Biochemist: The target is the PTS system mannose-specific EIIAB component from Eubacteriales, possibly a single domain of it: MARTIILATHGHLGEAVREACELVMGKQEDVDVMSIVAGVGADDIYHFFCDKIREAMEKSNALPLVLVDILGGSAYGQAVRMLKDYDISVITGLNLPMLIEVLMMRGELSYSELSDLACEVGKTGVTRMDRALLAAE

The starting nanobody, numbered sequentially along its chain, is: QVQLQESGGGLVQAGGSLRLSCAASAAVSTLFSVGWYRQAPGKERAAAAAAYINGYTVAADSVKGRFTISRDNAKNTVYLQMNSLKPEDTAVYYCAALDMRSELKLYWGQGTQVTVSS

Structural biologist: Every structure and binding outcome here is predicted rather than measured.

Biochemist: The first step edits the binder with Tyr56Glu/Ala59Ser. Is that an improvement or a regression?

Structural biologist: A predicted regression, so the starting design remains the baseline. Tyr56 lies against target Leu117 and Glu120, while Ala59 only grazes target Leu109 and Glu113. The variant cannot be placed reliably. Glutamate may be repelled by Glu120, though the two edits aren't separated.

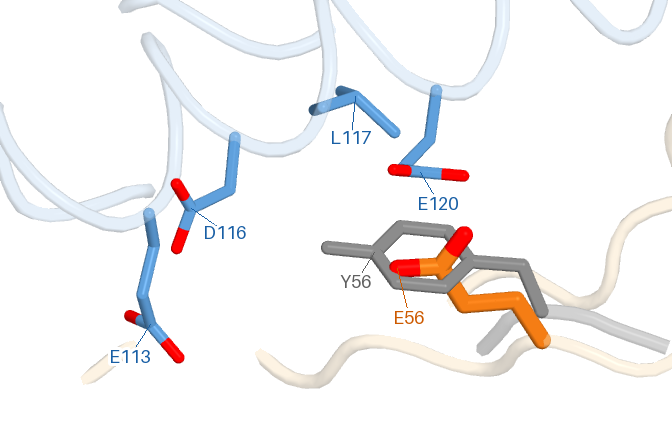
Tyr56Glu, with the old side chain gray, the new one orange, and target Glu113, Asp116, Leu117 and Glu120 blue. Here and below, any dashes link polar atoms that lie close in one sampled model; the description keeps to bonds found in a majority of the models.

Biochemist: What does Phe32Arg/Tyr52Phe do to the strength of the complex?

Structural biologist: It is predicted to weaken it greatly, leaving no dependable pose. Binder Phe32 covers target Pro97, Glu101, Val121, Thr124 and Gly125, a mostly uncharged patch that may suit arginine poorly. Phenylalanine at 52 also lacks the hydroxyl that lets tyrosine hydrogen-bond to Glu101.

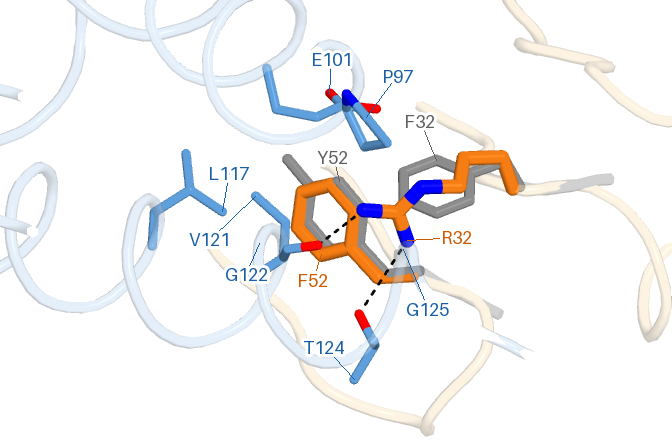
Phe32Arg/Tyr52Phe beside target Pro97, Glu101, Leu117, Val121 and Thr124.

Biochemist: True or false: Phe32Trp/Leu104Met strengthens binding.

Structural biologist: False; predicted binding gets much weaker. In the baseline, binder Leu104 sits against hydrophobic target Val24, Leu96 and Ile100. Both replacements stay hydrophobic, so shape may matter, but without a trustworthy pose I can't say which fits badly.

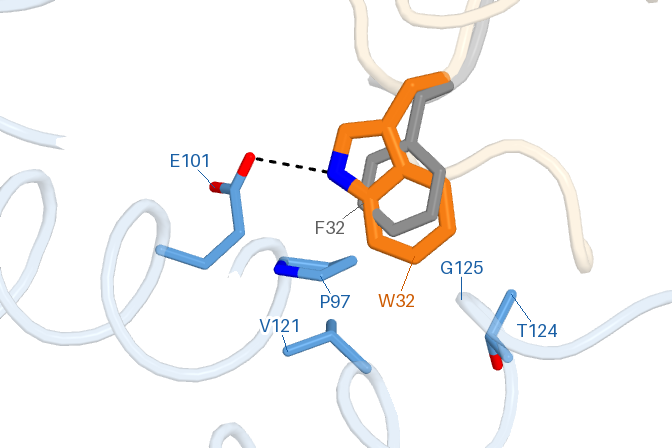
Phe32Trp with target Pro97, Glu101, Val121, Thr124 and Gly125.

Biochemist: Is Phe32Asn/Leu104Asn better or worse than the baseline?

Structural biologist: Worse, by prediction, and its placement is uncertain. Small polar amides replace two nonpolar side chains, probably sacrificing packing around target Pro97 and Ile100.

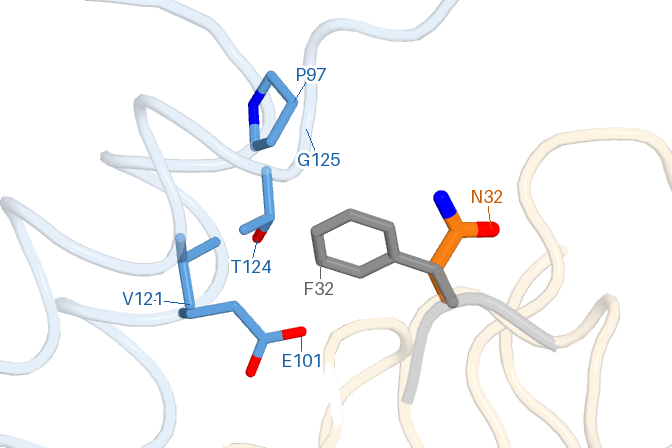
Phe32Asn with target Pro97, Glu101, Val121, Thr124 and Gly125.

Biochemist: What does Ala50Ser do to the complex?

Structural biologist: It strengthens it in the prediction and becomes the baseline. Ala50, in the binder's CDR2, has no consistent target contact, whereas serine meets target Met105. The added hydroxyl may fill a small gap, though no hydrogen bond to the target appears.

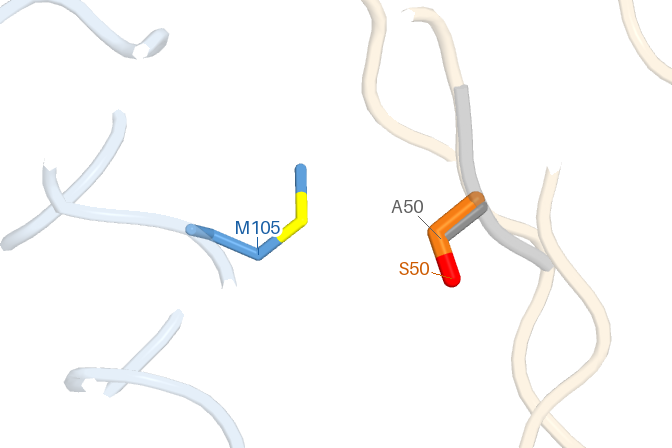
Ala50Ser beside target Met105.

Biochemist: True or false: adding Phe32Ser/Tyr56Pro improves binding.

Structural biologist: False; computed binding falls sharply, with no credible pose. The binder loses one ring facing target Pro97 and Val121 and another facing Leu117 and Glu120. Proline could also distort the CDR2 backbone.

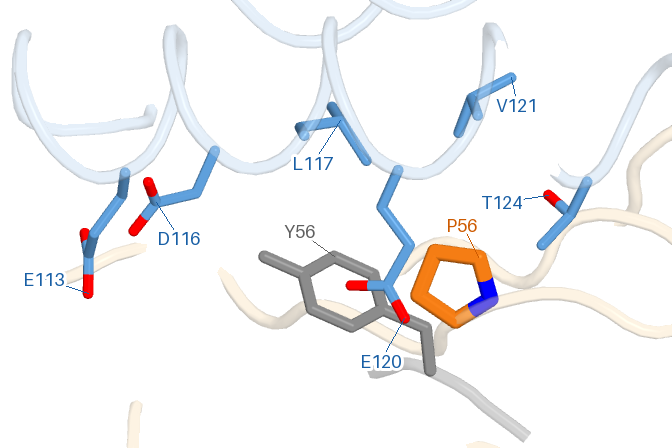
Tyr56Pro near target Asp116, Leu117, Glu120 and Val121.

Biochemist: Is Ser33Asp/Leu98Lys an improvement or a regression?

Structural biologist: A large predicted regression. Binder Ser33 hydrogen-bonds to target Glu101, and Leu98 brushes target Val24, Ile100 and Glu101. The new contacts are unresolved, but aspartate would put like charges together, and lysine would bring charge to a partly greasy surface.

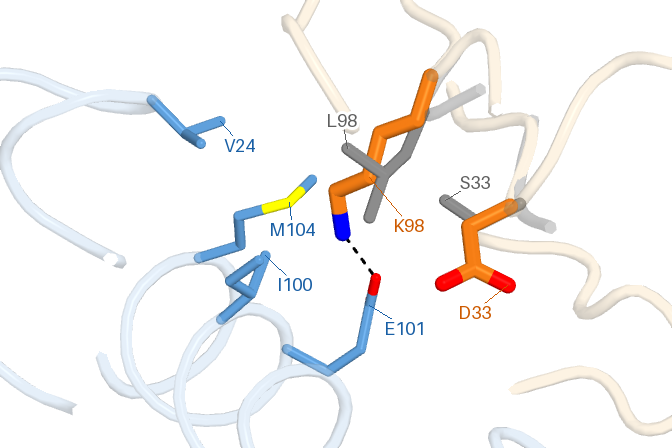
Ser33Asp/Leu98Lys with target Val24, Ile100, Glu101 and Met104.

Biochemist: How does Leu98Glu/Leu104Ser affect the complex?

Structural biologist: It is expected to weaken it severely, and no clear arrangement emerges. Serine probably cannot replace binder Leu104 against target Val24, Leu96 and Ile100, while the new glutamate may repel target Glu101.

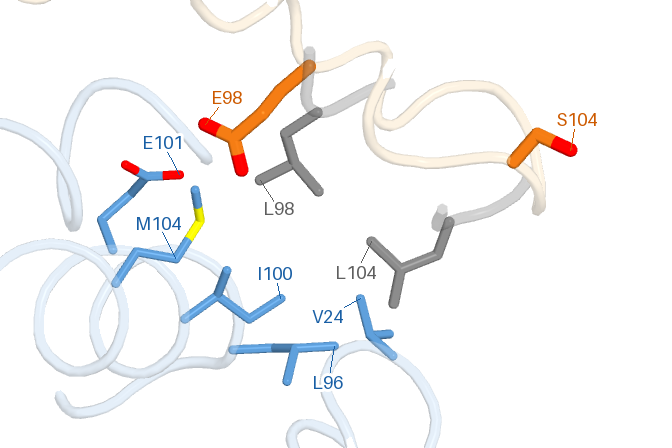
Leu98Glu/Leu104Ser with target Val24, Leu96, Ile100, Glu101 and Met104.

Biochemist: True or false: Tyr52His/Leu104Tyr strengthens binding.

Structural biologist: False; modelled binding is far weaker, and the pose is in doubt. Besides bonding to target Glu101, binder Tyr52 rests on target Leu117 and Val121. Histidine may be too short to do both, and tyrosine may be too bulky for leucine's place.

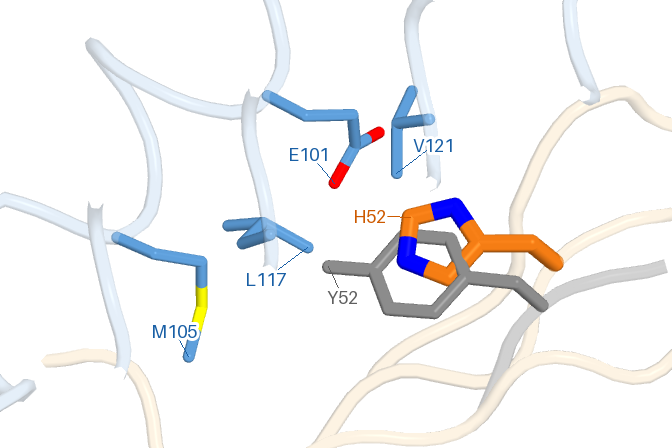
Tyr52His with target Glu101, Met105, Leu117 and Val121.

Biochemist: Is Leu106Ser a gain or a loss for binding?

Structural biologist: A large predicted loss. Leu106, in the binder's CDR3, leans on target Met104, and with serine there is no reliable pose. This lone edit suggests that nonpolar bulk matters here, whether by covering the methionine or supporting the loop.

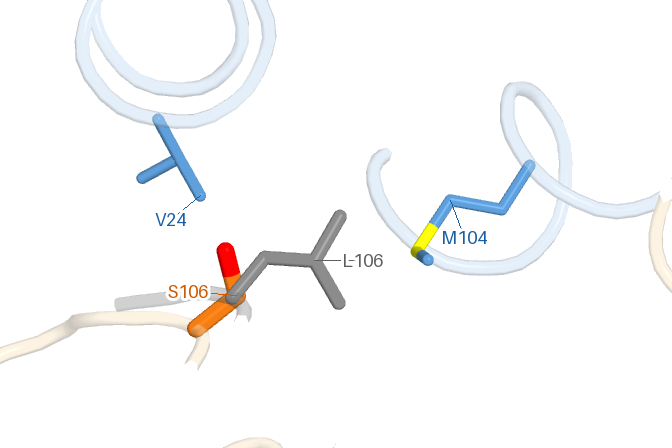
Leu106Ser beside target Val24 and Met104.

Biochemist: What does Val58Ser do to the strength of the complex?

Structural biologist: It weakens it greatly in the prediction. In the baseline, binder Val58 nestles against target Leu109. The variant has no convincing placement, plausibly because a small polar residue cannot keep that hydrophobic pairing.

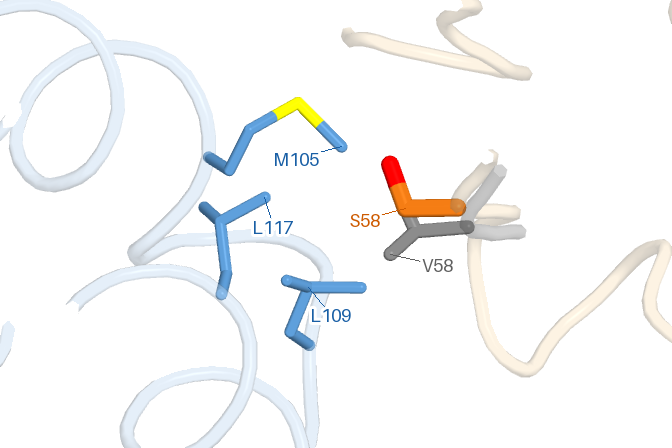
Val58Ser with target Met105, Leu109 and Leu117.

Biochemist: True or false: Leu31Phe/Asn54Ser strengthens binding.

Structural biologist: True, predicted binding improves, and both edits join Ala50Ser in the baseline. Binder Asn54 hydrogen-bonds to target Thr124; serine still touches that threonine but bonds to target Glu120 instead. A hydroxyl pairs well with a carboxylate, which may explain the gain. Binder position 31 has no steady target contact before or after, but an indirect contribution can't be excluded.

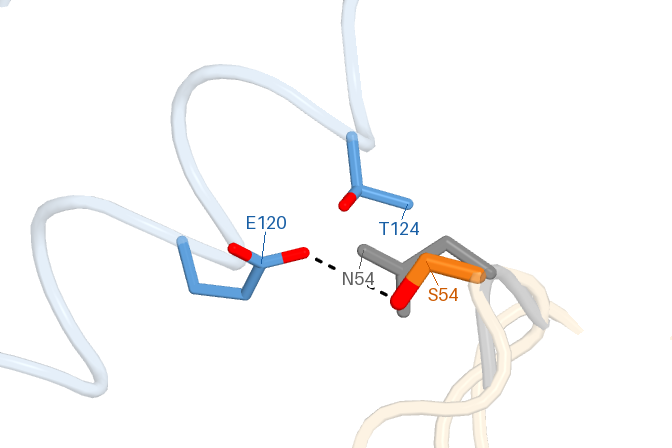
Asn54Ser beside target Glu120 and Thr124.

Biochemist: Is Tyr52Met/Tyr56Met an improvement or a regression over that baseline?

Structural biologist: A large regression, as modelled. Binder Met52 still touches target Glu101 and Val121, but loses the hydrogen bond and the Leu117 contact. Met56 keeps target Leu117 and Glu120 and adds Val121. Elsewhere, binder Val58 gains packing on target Met105, Leu109 and Leu117, while binder Phe32 loses Val121, Thr124 and Gly125. The new contacts apparently don't make up for what the rigid tyrosines provide.

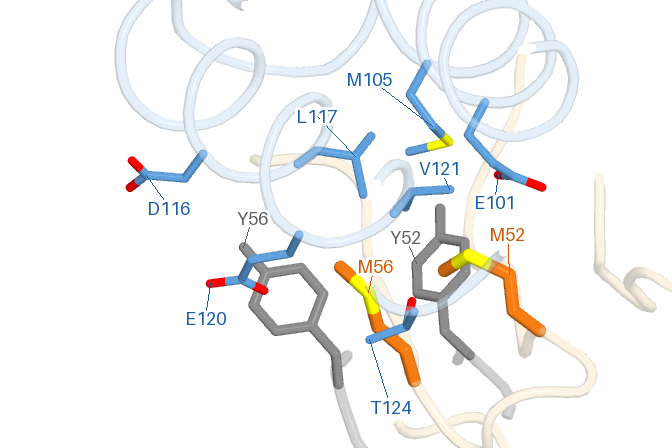
Tyr52Met/Tyr56Met with target Glu101, Leu117, Glu120 and Val121.

Biochemist: What does Val28Ile do to the complex?

Structural biologist: Nothing notable is predicted, so it isn't carried forward. Neither side chain at this CDR1 position makes lasting contact with the target, so the extra carbon probably has little to act on.

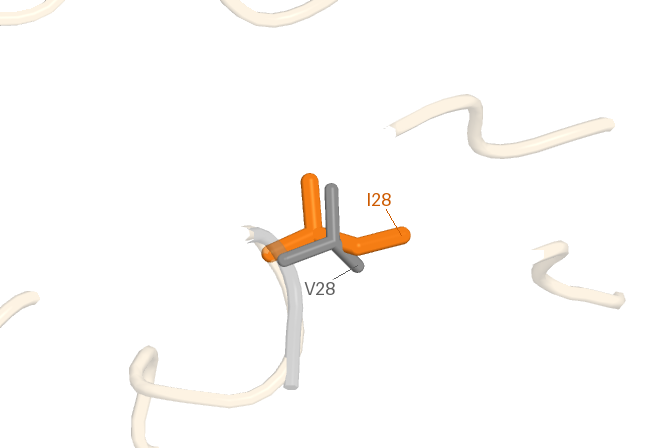
Val28Ile, with no target residue close enough to draw.

Biochemist: True or false: Ser102Arg strengthens binding.

Structural biologist: True, computed binding improves, and the edit enters the baseline. Neither residue at this CDR3 position consistently touches the target, so contacts don't explain it. Longer-range attraction to the acidic target surface is one possibility.

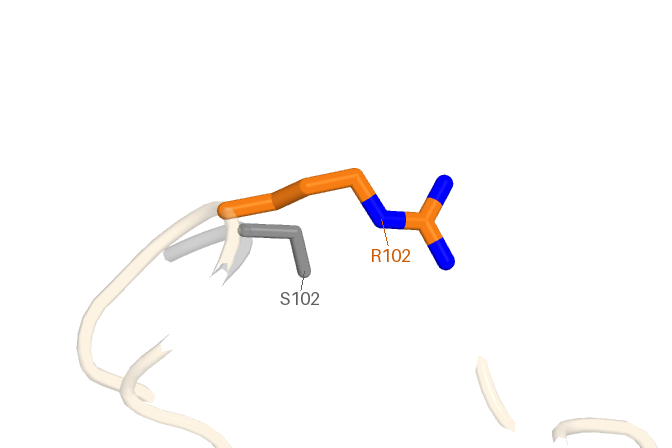
Ser102Arg, with no target residue near enough to show.

Biochemist: Is Leu98Ile/Met100Trp better or worse?

Structural biologist: Far worse, by prediction. Binder Met100 lies on target Pro97, whereas tryptophan meets target Ile100 instead. Binder position 98 keeps only glancing contacts, trading target Val24 for Met104. Losing the proline contact may hurt, as may isoleucine's different branching.

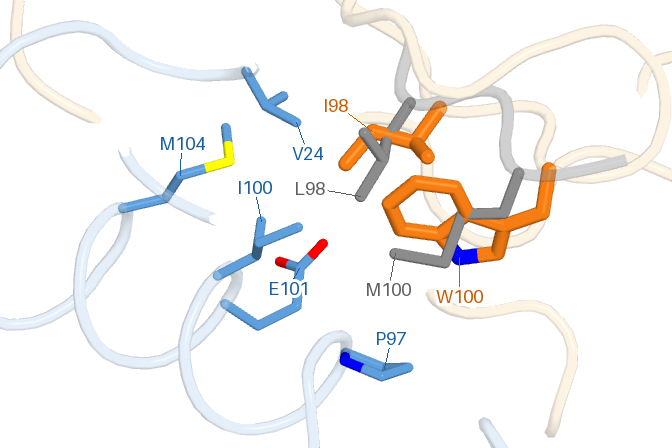
Leu98Ile/Met100Trp with target Val24, Pro97, Ile100, Glu101 and Met104.

Biochemist: What does Tyr56His do to the strength of the complex?

Structural biologist: It is predicted to weaken it, so tyrosine stays. Histidine keeps the contact with target Glu120 but loses Leu117, suggesting that the smaller, more polar ring covers leucine poorly. Binder Asp61 also stops packing against target Ser110, and binder Arg101 loses its salt bridge to target Glu137.

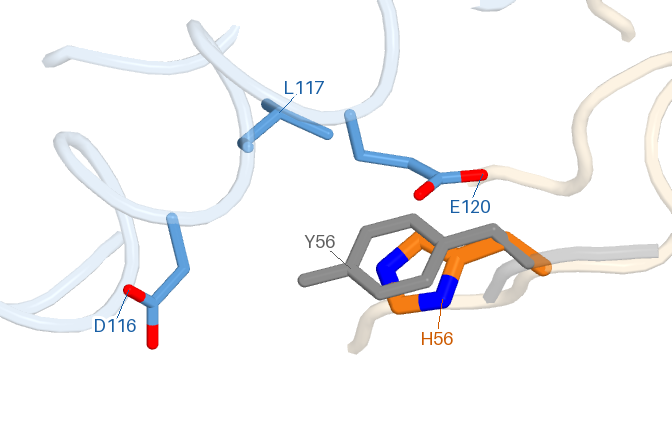
Tyr56His with target Asp116, Leu117 and Glu120.

Biochemist: Which design comes out best overall?

Structural biologist: The one carrying Leu31Phe/Ala50Ser/Asn54Ser/Ser102Arg. It is predicted to bind far better than the start, with moderate confidence in its interface. Its sequence is: QVQLQESGGGLVQAGGSLRLSCAASAAVSTFFSVGWYRQAPGKERAAAASAYISGYTVAADSVKGRFTISRDNAKNTVYLQMNSLKPEDTAVYYCAALDMRRELKLYWGQGTQVTVSS

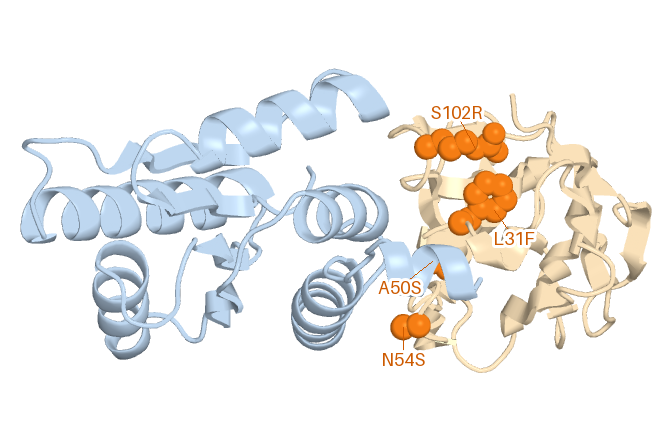
The final complex, with the target pale blue, the binder pale orange and the changed side chains as orange spheres.

Biochemist: So what does this target want from a binder?

Structural biologist: The predictions favor aromatic residues along the target's helices: binder Phe32 over Pro97 and Val121, Tyr52 bonding to Glu101, and Tyr56 over Leu117 and Glu120. They also favor nonpolar side chains at binder Val58, Met100, Leu104 and Leu106, facing target Leu109, Pro97, Ile100 and Met104 respectively. Single edits support positions 56, 58 and 106; the others rest on paired edits.

Small hydroxyl-bearing residues appear to suit binder positions 33 and 54, which bond to target Glu101 and Glu120. Serine is also favored at 50, although its Met105 contact doesn't persist in the final model, and arginine at 102, without direct contact. Unedited binder residues add polar links: Asp61 to the backbone of target Glu108 and Ser110, Lys64 to target Glu113, and Arg101 to target Glu137.

The predictions disfavor swapping the hydrophobic contacts for small polar residues. The paired edits also argue against adding acids beside the target's glutamates, or assuming that one hydrophobic shape can stand in for another.